The target is a winged helix-turn-helix domain-containing protein from Thermogemmatispora.

Target sequence: MDEAQSSRILLRSDLSFDPALAILQRQDKTILLTAREAAVLRALLQSPRCWHSADALASRLKRRWPHINAHSIEQIIVGLRRKLGESGKHPTILLSRYGFGYGIFPQGPKAG

Starting binder sequence: NKGKGLSEEQEEEIREERAYIREARALVRFYARMLRDARRAGSSKEEVREIRDRLREWMQELREAKARLAALQ

Co-folded model of the target and the binder:
């Protein structure tokens, strides 16, 4: 009903992302993202359900952070997974694929 | 006068930096309020420290964005 919060992006039934505030909301708990974590998550969500190499993500963020590189992205993904409540063994929304990179796959029917 | 090197790309950079400054300023205000509320609520020292670190981070982002904008003008 409160559509004023429609800027929030639902990632899982219990988890949403507010890109304007750089926070994740899990039910009543607010989880704070770093500026770089929020930027990576926003970049992934601009093209969800697609693979993004660490180099491509780094390139998109270089204007703000000129020294960011693929290693930085890998470290940011580790931090994001922890904050999303994902494990590296059984991720559900923030996935990695060797040779292709990272993708965000929100749980919710867009295509069915 | 575009003899100063202001291309469409440079104009886009200025717009992006101005938008980022607005974003960073809003986040500074948001985290400052969150910090005040957490202290009033007696939140744990670890929670308060995390909020303070995010606030300082966005204050730094704001300062750097303003510097980048000044360099573009």
């Amino acid at each position: 009903m409160d559509e004023a919060q429609s800027s929030r992006i639902l990632l899982r039934s219990d988890l949403s992302f507010d890109p304007a505030l750089a926070i994740l909301q899990r039910q009543d708990k607010t989880i704070l993202l770093t500026a770089r974590e929020a930027a990576v998550l926003r970049a992934l969500l601009q093209s969800p359900r697609c693979w993004h190499s660490a180099d491509a993500l780094a390139s998109r963020l270089k204007r703000r952070w000129p020294h960011i590189n693929a290693h930085s992205i890998e470290q940011i993904i580790v931090g994001l997974r922890r904050k999303l409540g994902e494990s590296g063994k059984h991720p559900t929304i923030l996935l990695s694929r060797y040779g292709f990179g990272y993708g965000i796959f929100p749980q919710g029917p867009k295509a069915g | 006068n575009k003899g100063k090197g202001l291309s469409e790309e440079q104009e886009e950079e200025i717009r992006e930096e101005r938008a980022y400054i607005r974003e960073a300023r809003a986040l500074v205000r948001f985290y400052a309020r969150m910090l005040r509320d957490a202290r009033r609520a007696g939140s744990s020292k670890e929670e308060v420290r995390e909020i303070r670190d995010r606030l300082r981070e966005w204050m730094q982002e704001l300062r750097e964005a303003k510097a980048r904008l000044a360099a573009l003008q």

All structures and binding effects described here were computed, and none was measured.

## Candidate 1: Y31I+E61Y

With Y31I+E61Y in place, predicted binding was far weaker than for the starting sequence. On the binder's first helix, Tyr31 had hydrogen-bonded to the backbone of target Leu21 and Ala22 and rested against Leu32. On the second, Glu61 had touched target Ala35 and Trp65, hydrogen-bonding to the latter. The variant had no reliable pose, so neither mutation could be singled out, and both were dropped.

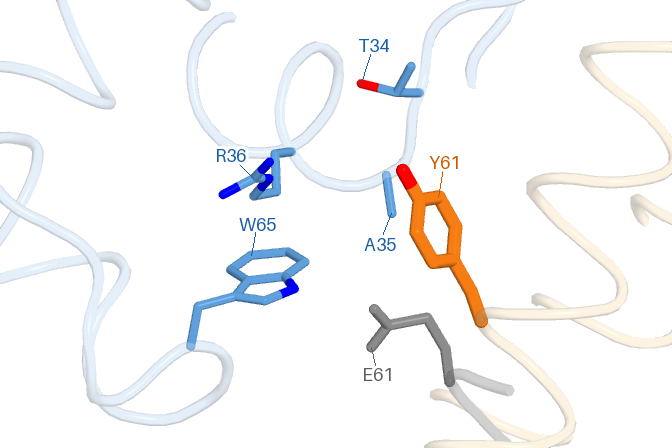
E61Y is shown near target Thr34, Ala35, Arg36 and Trp65, with the old side chain gray, the new one orange and target residues blue. Dashes in these pictures mark polar contacts in a single prediction; only those that persist from model to model count as bonds in the text.

## Candidate 2: E16K+L27E

The E16K+L27E variant's modelled grip on the target was much looser than before. In the first helix, Glu16 had formed a salt bridge with target Arg63, and Leu27 had lain against target Leu21. No dependable pose emerged. Lysine facing arginine and a carboxylate facing leucine were both plausible liabilities, and the parent sequence stayed as it was.

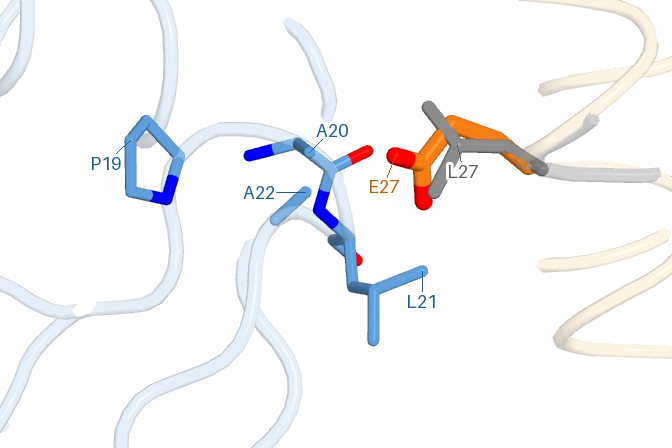
L27E, laid onto the parent's pose, is shown near target Pro19, Ala20, Leu21 and Ala22.

## Candidate 3: Y20W+E57V

Y20W+E57V was predicted to bind far more loosely and was discarded. Binder Tyr20 had leaned on target Arg64, while Glu57, in the second helix, had fitted against target Thr34 and Ala35 and hydrogen-bonded to the Ala35 backbone. Valine's side chain cannot make that bond, and tryptophan needs more room than tyrosine, but without a credible pose either explanation remained a guess.

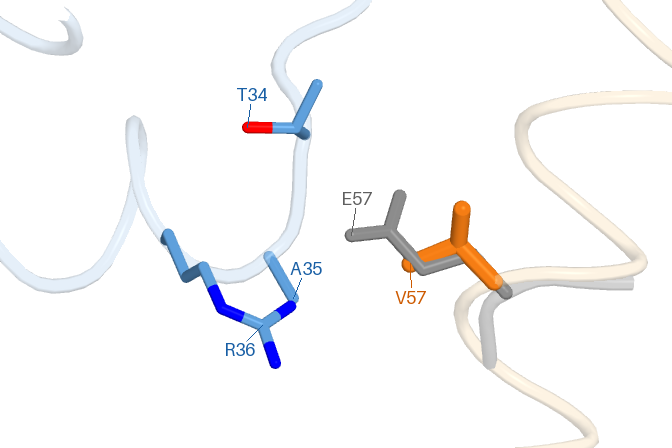
E57V, laid onto the parent's pose, is shown near target Thr34, Ala35 and Arg36.

## Candidate 4: E17D+A26R

The E17D+A26R variant's engagement with the target was expected to strengthen. Both mutations lay in the first helix. Asp17 only grazed target Arg63, as Glu17 had. Ala26 had made no consistent contact, whereas the longer Arg26 donated a hydrogen bond to the backbone of target Ala20. That bond may have helped, although neither mutation was tested alone. The pair became part of the parent sequence.

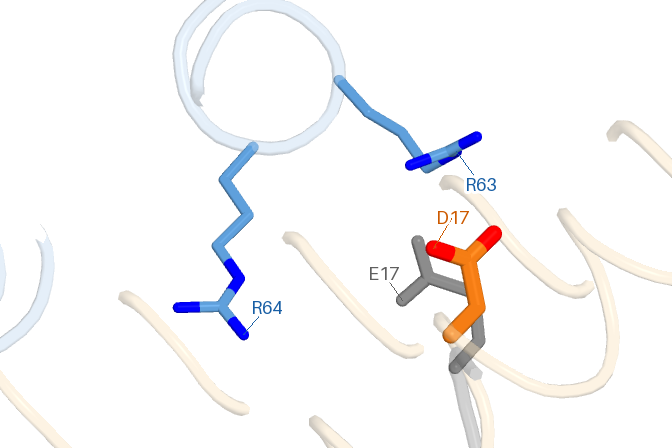
E17D is shown near target Arg63 and Arg64.

## Candidate 5: E13Y

With E13Y in place, computed binding was stronger than for the parent sequence, and the mutation was carried forward. Position 13, early in the first helix, lay against target Arg63 both before and after, so the contacts alone did not explain the gain. An aromatic ring may have offered the arginine a broader surface, with the possibility of a cation–π interaction.

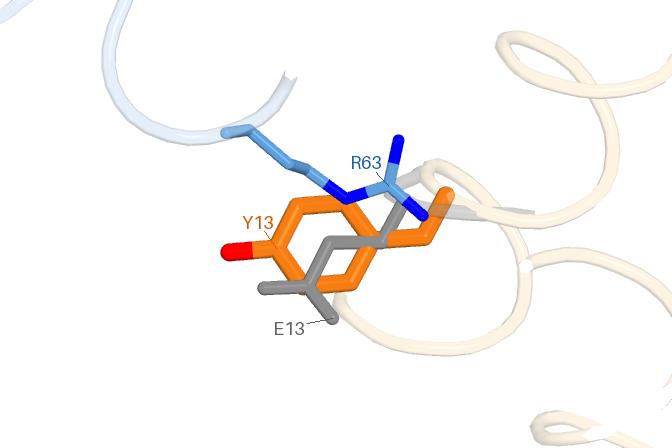
E13Y is shown beside target Arg63.

## Candidate 6: F30R

The F30R variant's predicted grip was looser than the parent's. From the first helix, Phe30 had spanned target Leu21 and Ile23, but Arg30 touched only Leu21. A flexible, charged side chain was probably a poor substitute for a flat ring over these two hydrophobic residues. Phe30 stayed.

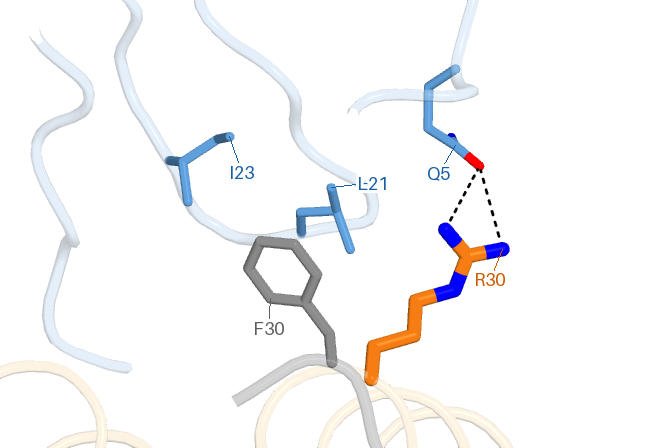
F30R is shown near target Gln5, Leu21 and Ile23.

## Candidate 7: M34A

M34A was also predicted to bind more loosely. Binder Met34, one helical turn beyond Phe30, had reached target Leu32, while alanine made no lasting contact. Binder Phe30 also lost touch with target Ile23, suggesting that methionine both covered Leu32 and supported the neighbouring packing. The parent sequence kept Met34.

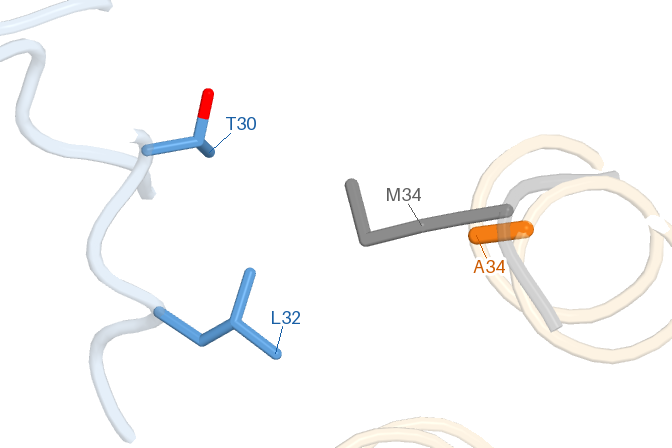
M34A is shown near target Thr30 and Leu32.

## Candidate 8: R54K+E57Y

The R54K+E57Y variant's engagement was expected to fall sharply. In the second helix, Arg54 had lain along target Leu32 and Thr34, next to Glu57 and its hydrogen bond to the target Ala35 backbone. Lysine preserved the charge at 54 but not the flat guanidinium group, and tyrosine replaced an acid with a bulky ring. The complex could not be modelled reliably, and neither mutation was kept.

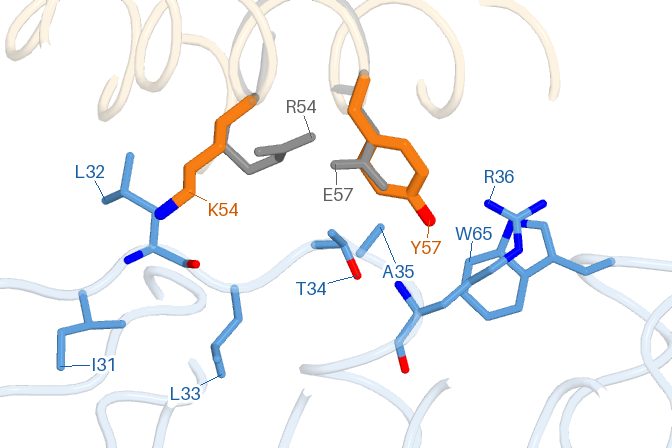
R54K+E57Y, laid onto the parent's pose, is shown near target Leu32, Leu33, Thr34, Ala35 and Trp65.

## Candidate 9: Y13D+F30Y

With Y13D+F30Y in place, predicted binding was weaker than for the parent sequence, which was retained. Asp13 still touched target Arg63 and added a salt bridge to it. Binder Arg68 also exchanged its like-charge encounters with target Arg63 and Arg64 for hydrogen bonds to their backbones. Tyr30, however, kept target Leu21 and lost Ile23, as Arg30 had. The new polar contacts apparently did not make up for giving up the ring at 13, the packing at 30, or both.

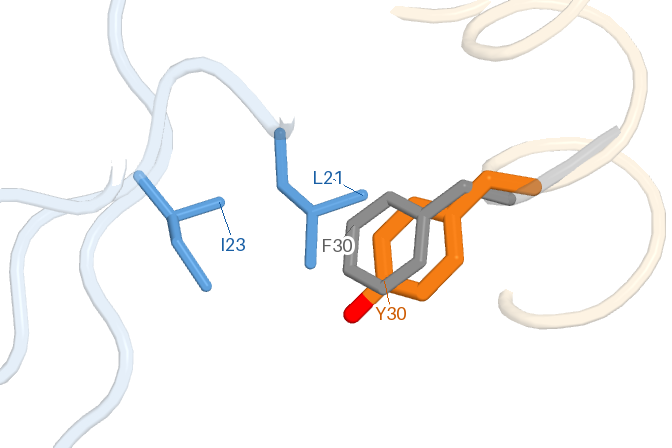
F30Y is shown near target Leu21 and Ile23.

## Candidate 10: E57M

The E57M variant's modelled grip was far looser than before, and Glu57 was kept. Methionine still touched target Thr34 but lost both the packing and the backbone hydrogen bond at Ala35. Binder Arg54 gained packing and a backbone hydrogen bond at target Leu33 but came close to the positively charged target Lys83, and binder Phe30 lost target Ile23. As a lone mutation, this suggested that a side chain of similar length could not replace the glutamate's carboxylate.

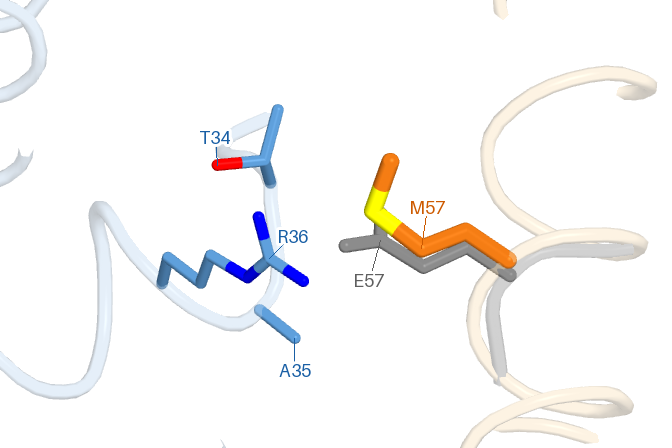
E57M is shown near target Thr34, Ala35 and Arg36.

## Candidate 11: M34Y+R54Q

M34Y+R54Q was predicted to bind much more loosely and was set aside. Tyr34 touched target Leu32, as methionine had. Gln54 also kept Leu32, but exchanged the Thr34 contact for a hydrogen bond to the target Leu33 backbone, and binder Arg68 gained one to the target Arg64 backbone. Meanwhile binder Glu50 lost its packing against target Leu32, and Glu57 its packing against Ala35. The second helix seemed less well seated, though either mutation could have been responsible.

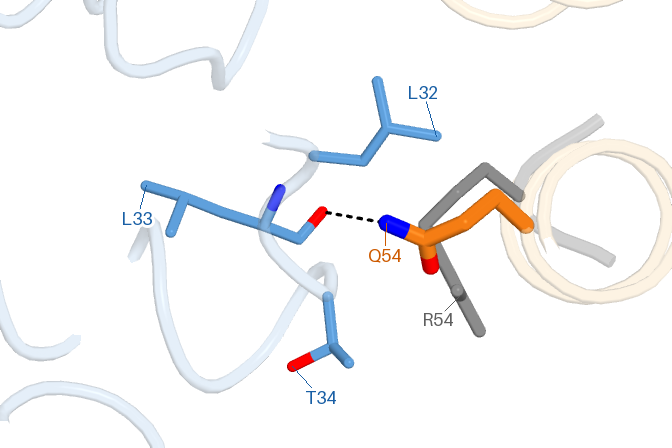
R54Q is shown near target Leu32, Leu33 and Thr34.

## Candidate 12: L27W+M34Y

The L27W+M34Y variant's engagement was expected to weaken greatly. Binder Leu27 and Met34 had met target Leu21 and Leu32, respectively. Two larger aromatic side chains may have crowded this hydrophobic surface, but there was no trustworthy pose to confirm it. The parent sequence was unchanged.

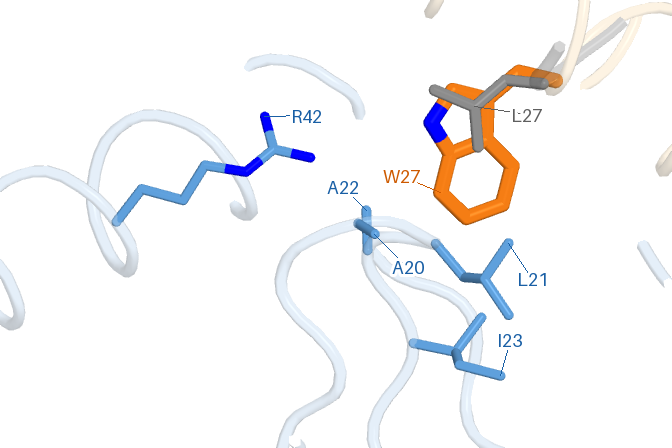
L27W, laid onto the parent's pose, is shown near target Ala20, Leu21, Ala22, Ile23 and Arg42.

## Candidate 13: D17G+F30Y

With D17G+F30Y in place, computed binding was far weaker, and both mutations were dropped. In the parent sequence, Asp17 by now formed a salt bridge with target Arg63, while Phe30 covered target Leu21 and Ile23. Glycine removed that charge and may have destabilized the first helix, and Tyr30 had already lost Ile23 in candidate 9. No convincing pose was found, leaving each mutation's share uncertain.

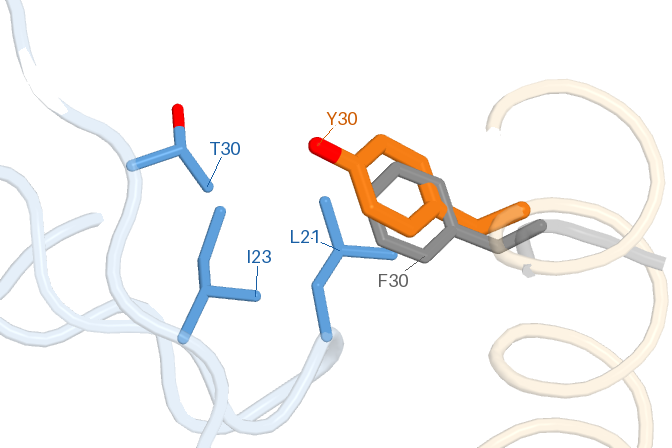
F30Y is shown near target Leu21, Ile23 and Thr30.

## Candidate 14: Y13Q+E50W

The Y13Q+E50W variant's predicted grip was much looser than the parent's. Binder Tyr13 had rested on target Arg63, and Glu50, in the second helix, on target Leu32. The pair removed a ring from the first site and added a large one at the second, where several binder side chains already converged. Either could have mattered, since no reliable pose resulted, and neither was carried forward.

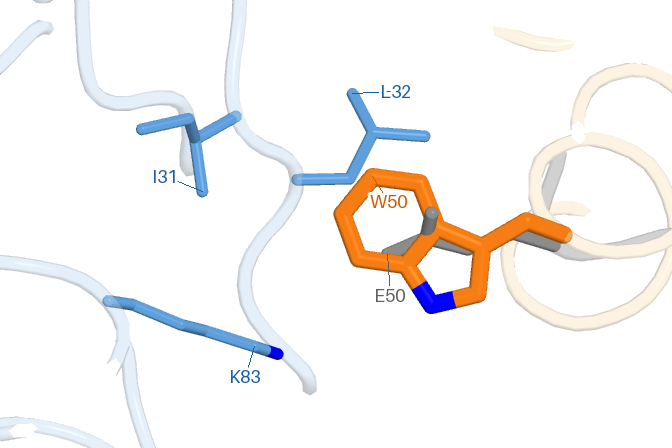
E50W is shown near target Ile31, Leu32 and Lys83.

## Candidate 15: E57N

E57N was predicted to bind far more loosely, so Glu57 again stayed. The shorter, neutral asparagine preserved the hydrogen bond to the target Ala35 backbone but lost the packing against Thr34 and Ala35. Binder Arg68 gained a hydrogen bond to the target Arg64 backbone, while binder Arg54 approached target Lys83, as it had with Met57. The bond to Ala35 was evidently not enough. Glutamate probably also supplied reach and a negative charge among nearby basic residues.

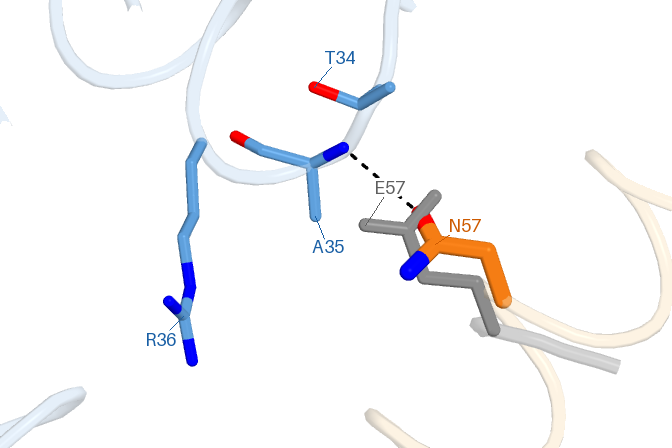
E57N is shown near target Thr34, Ala35 and Arg36.

## Candidate 16: E23A+Y31F

The E23A+Y31F variant's engagement was expected to strengthen, and it became the parent sequence. In the first helix, Ala23 gave up Glu23's salt bridge with target Arg42 and only brushed target Met1. Phe31 stayed against target Leu32 but lacked the hydroxyl that had bonded to the Leu21 and Ala22 backbone. These losses did not explain the gain. Alanine's helix propensity or the lower cost of burying phenylalanine may have contributed, but the two mutations were not separated.

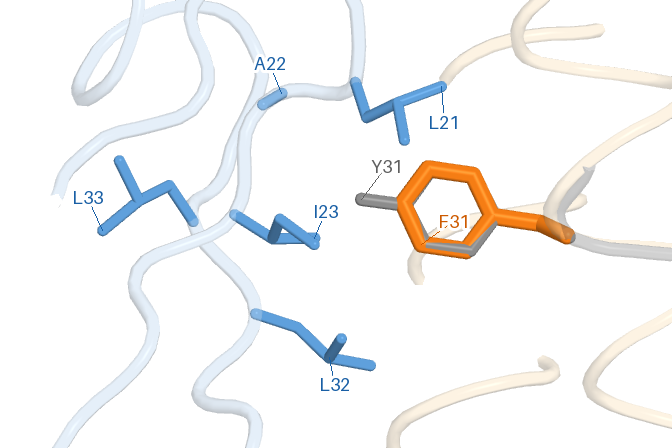
Y31F is shown near target Leu21, Ala22, Ile23, Leu32 and Leu33.

## What the target wants from a binder

The best design overall was candidate 16, which carried E13Y, E17D, E23A, A26R and Y31F and was predicted to bind far better than the starting sequence.

Final sequence: NKGKGLSEEQEEYIREDRAYIRAARRLVRFFARMLRDARRAGSSKEEVREIRDRLREWMQELREAKARLAALQ

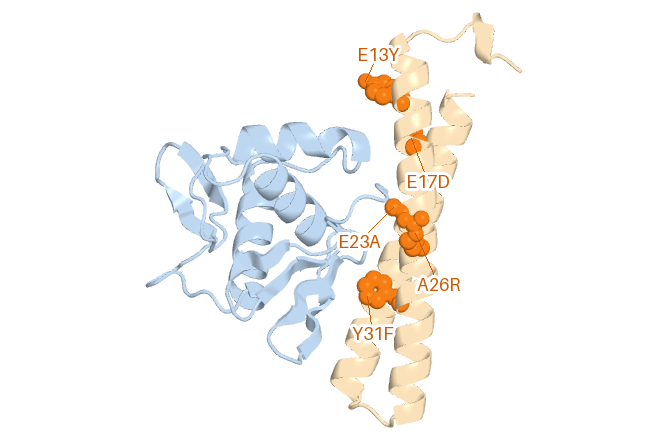
The whole final complex is shown with the target pale blue, the binder pale orange and the side chains that differ from the start as orange spheres.

The predictions favored a hydrophobic centre, with binder Leu27 and Phe30 over target Leu21, Phe30 also reaching Ile23, and Phe31, Met34 and Ile51 against target Leu32, flanked by binder Glu50 and Arg54. More polar residues at 30 and truncation at 34 fared worse, as did every pair that put a larger aromatic at 27, 34 or 50.

At target Arg63 and Arg64, the favored arrangement combined rings and acids: binder Tyr13 and Tyr20 for packing, and Glu16 and Asp17 for salt bridges to Arg63. Arg26 was retained, although its hydrogen bond was not among the final contacts.

Along the second helix, the models favored glutamate at 57, against target Thr34 and Ala35, since every variant replacing it with a neutral residue was predicted to bind far worse. Binder Trp58 and Glu61 completed the contact with target Ala35, with Glu61 also bonding to Trp65. Polar contacts were otherwise a poor guide: the predictions disfavored variants that gained them while losing packing, and the best design did without those of Glu23 and Tyr31.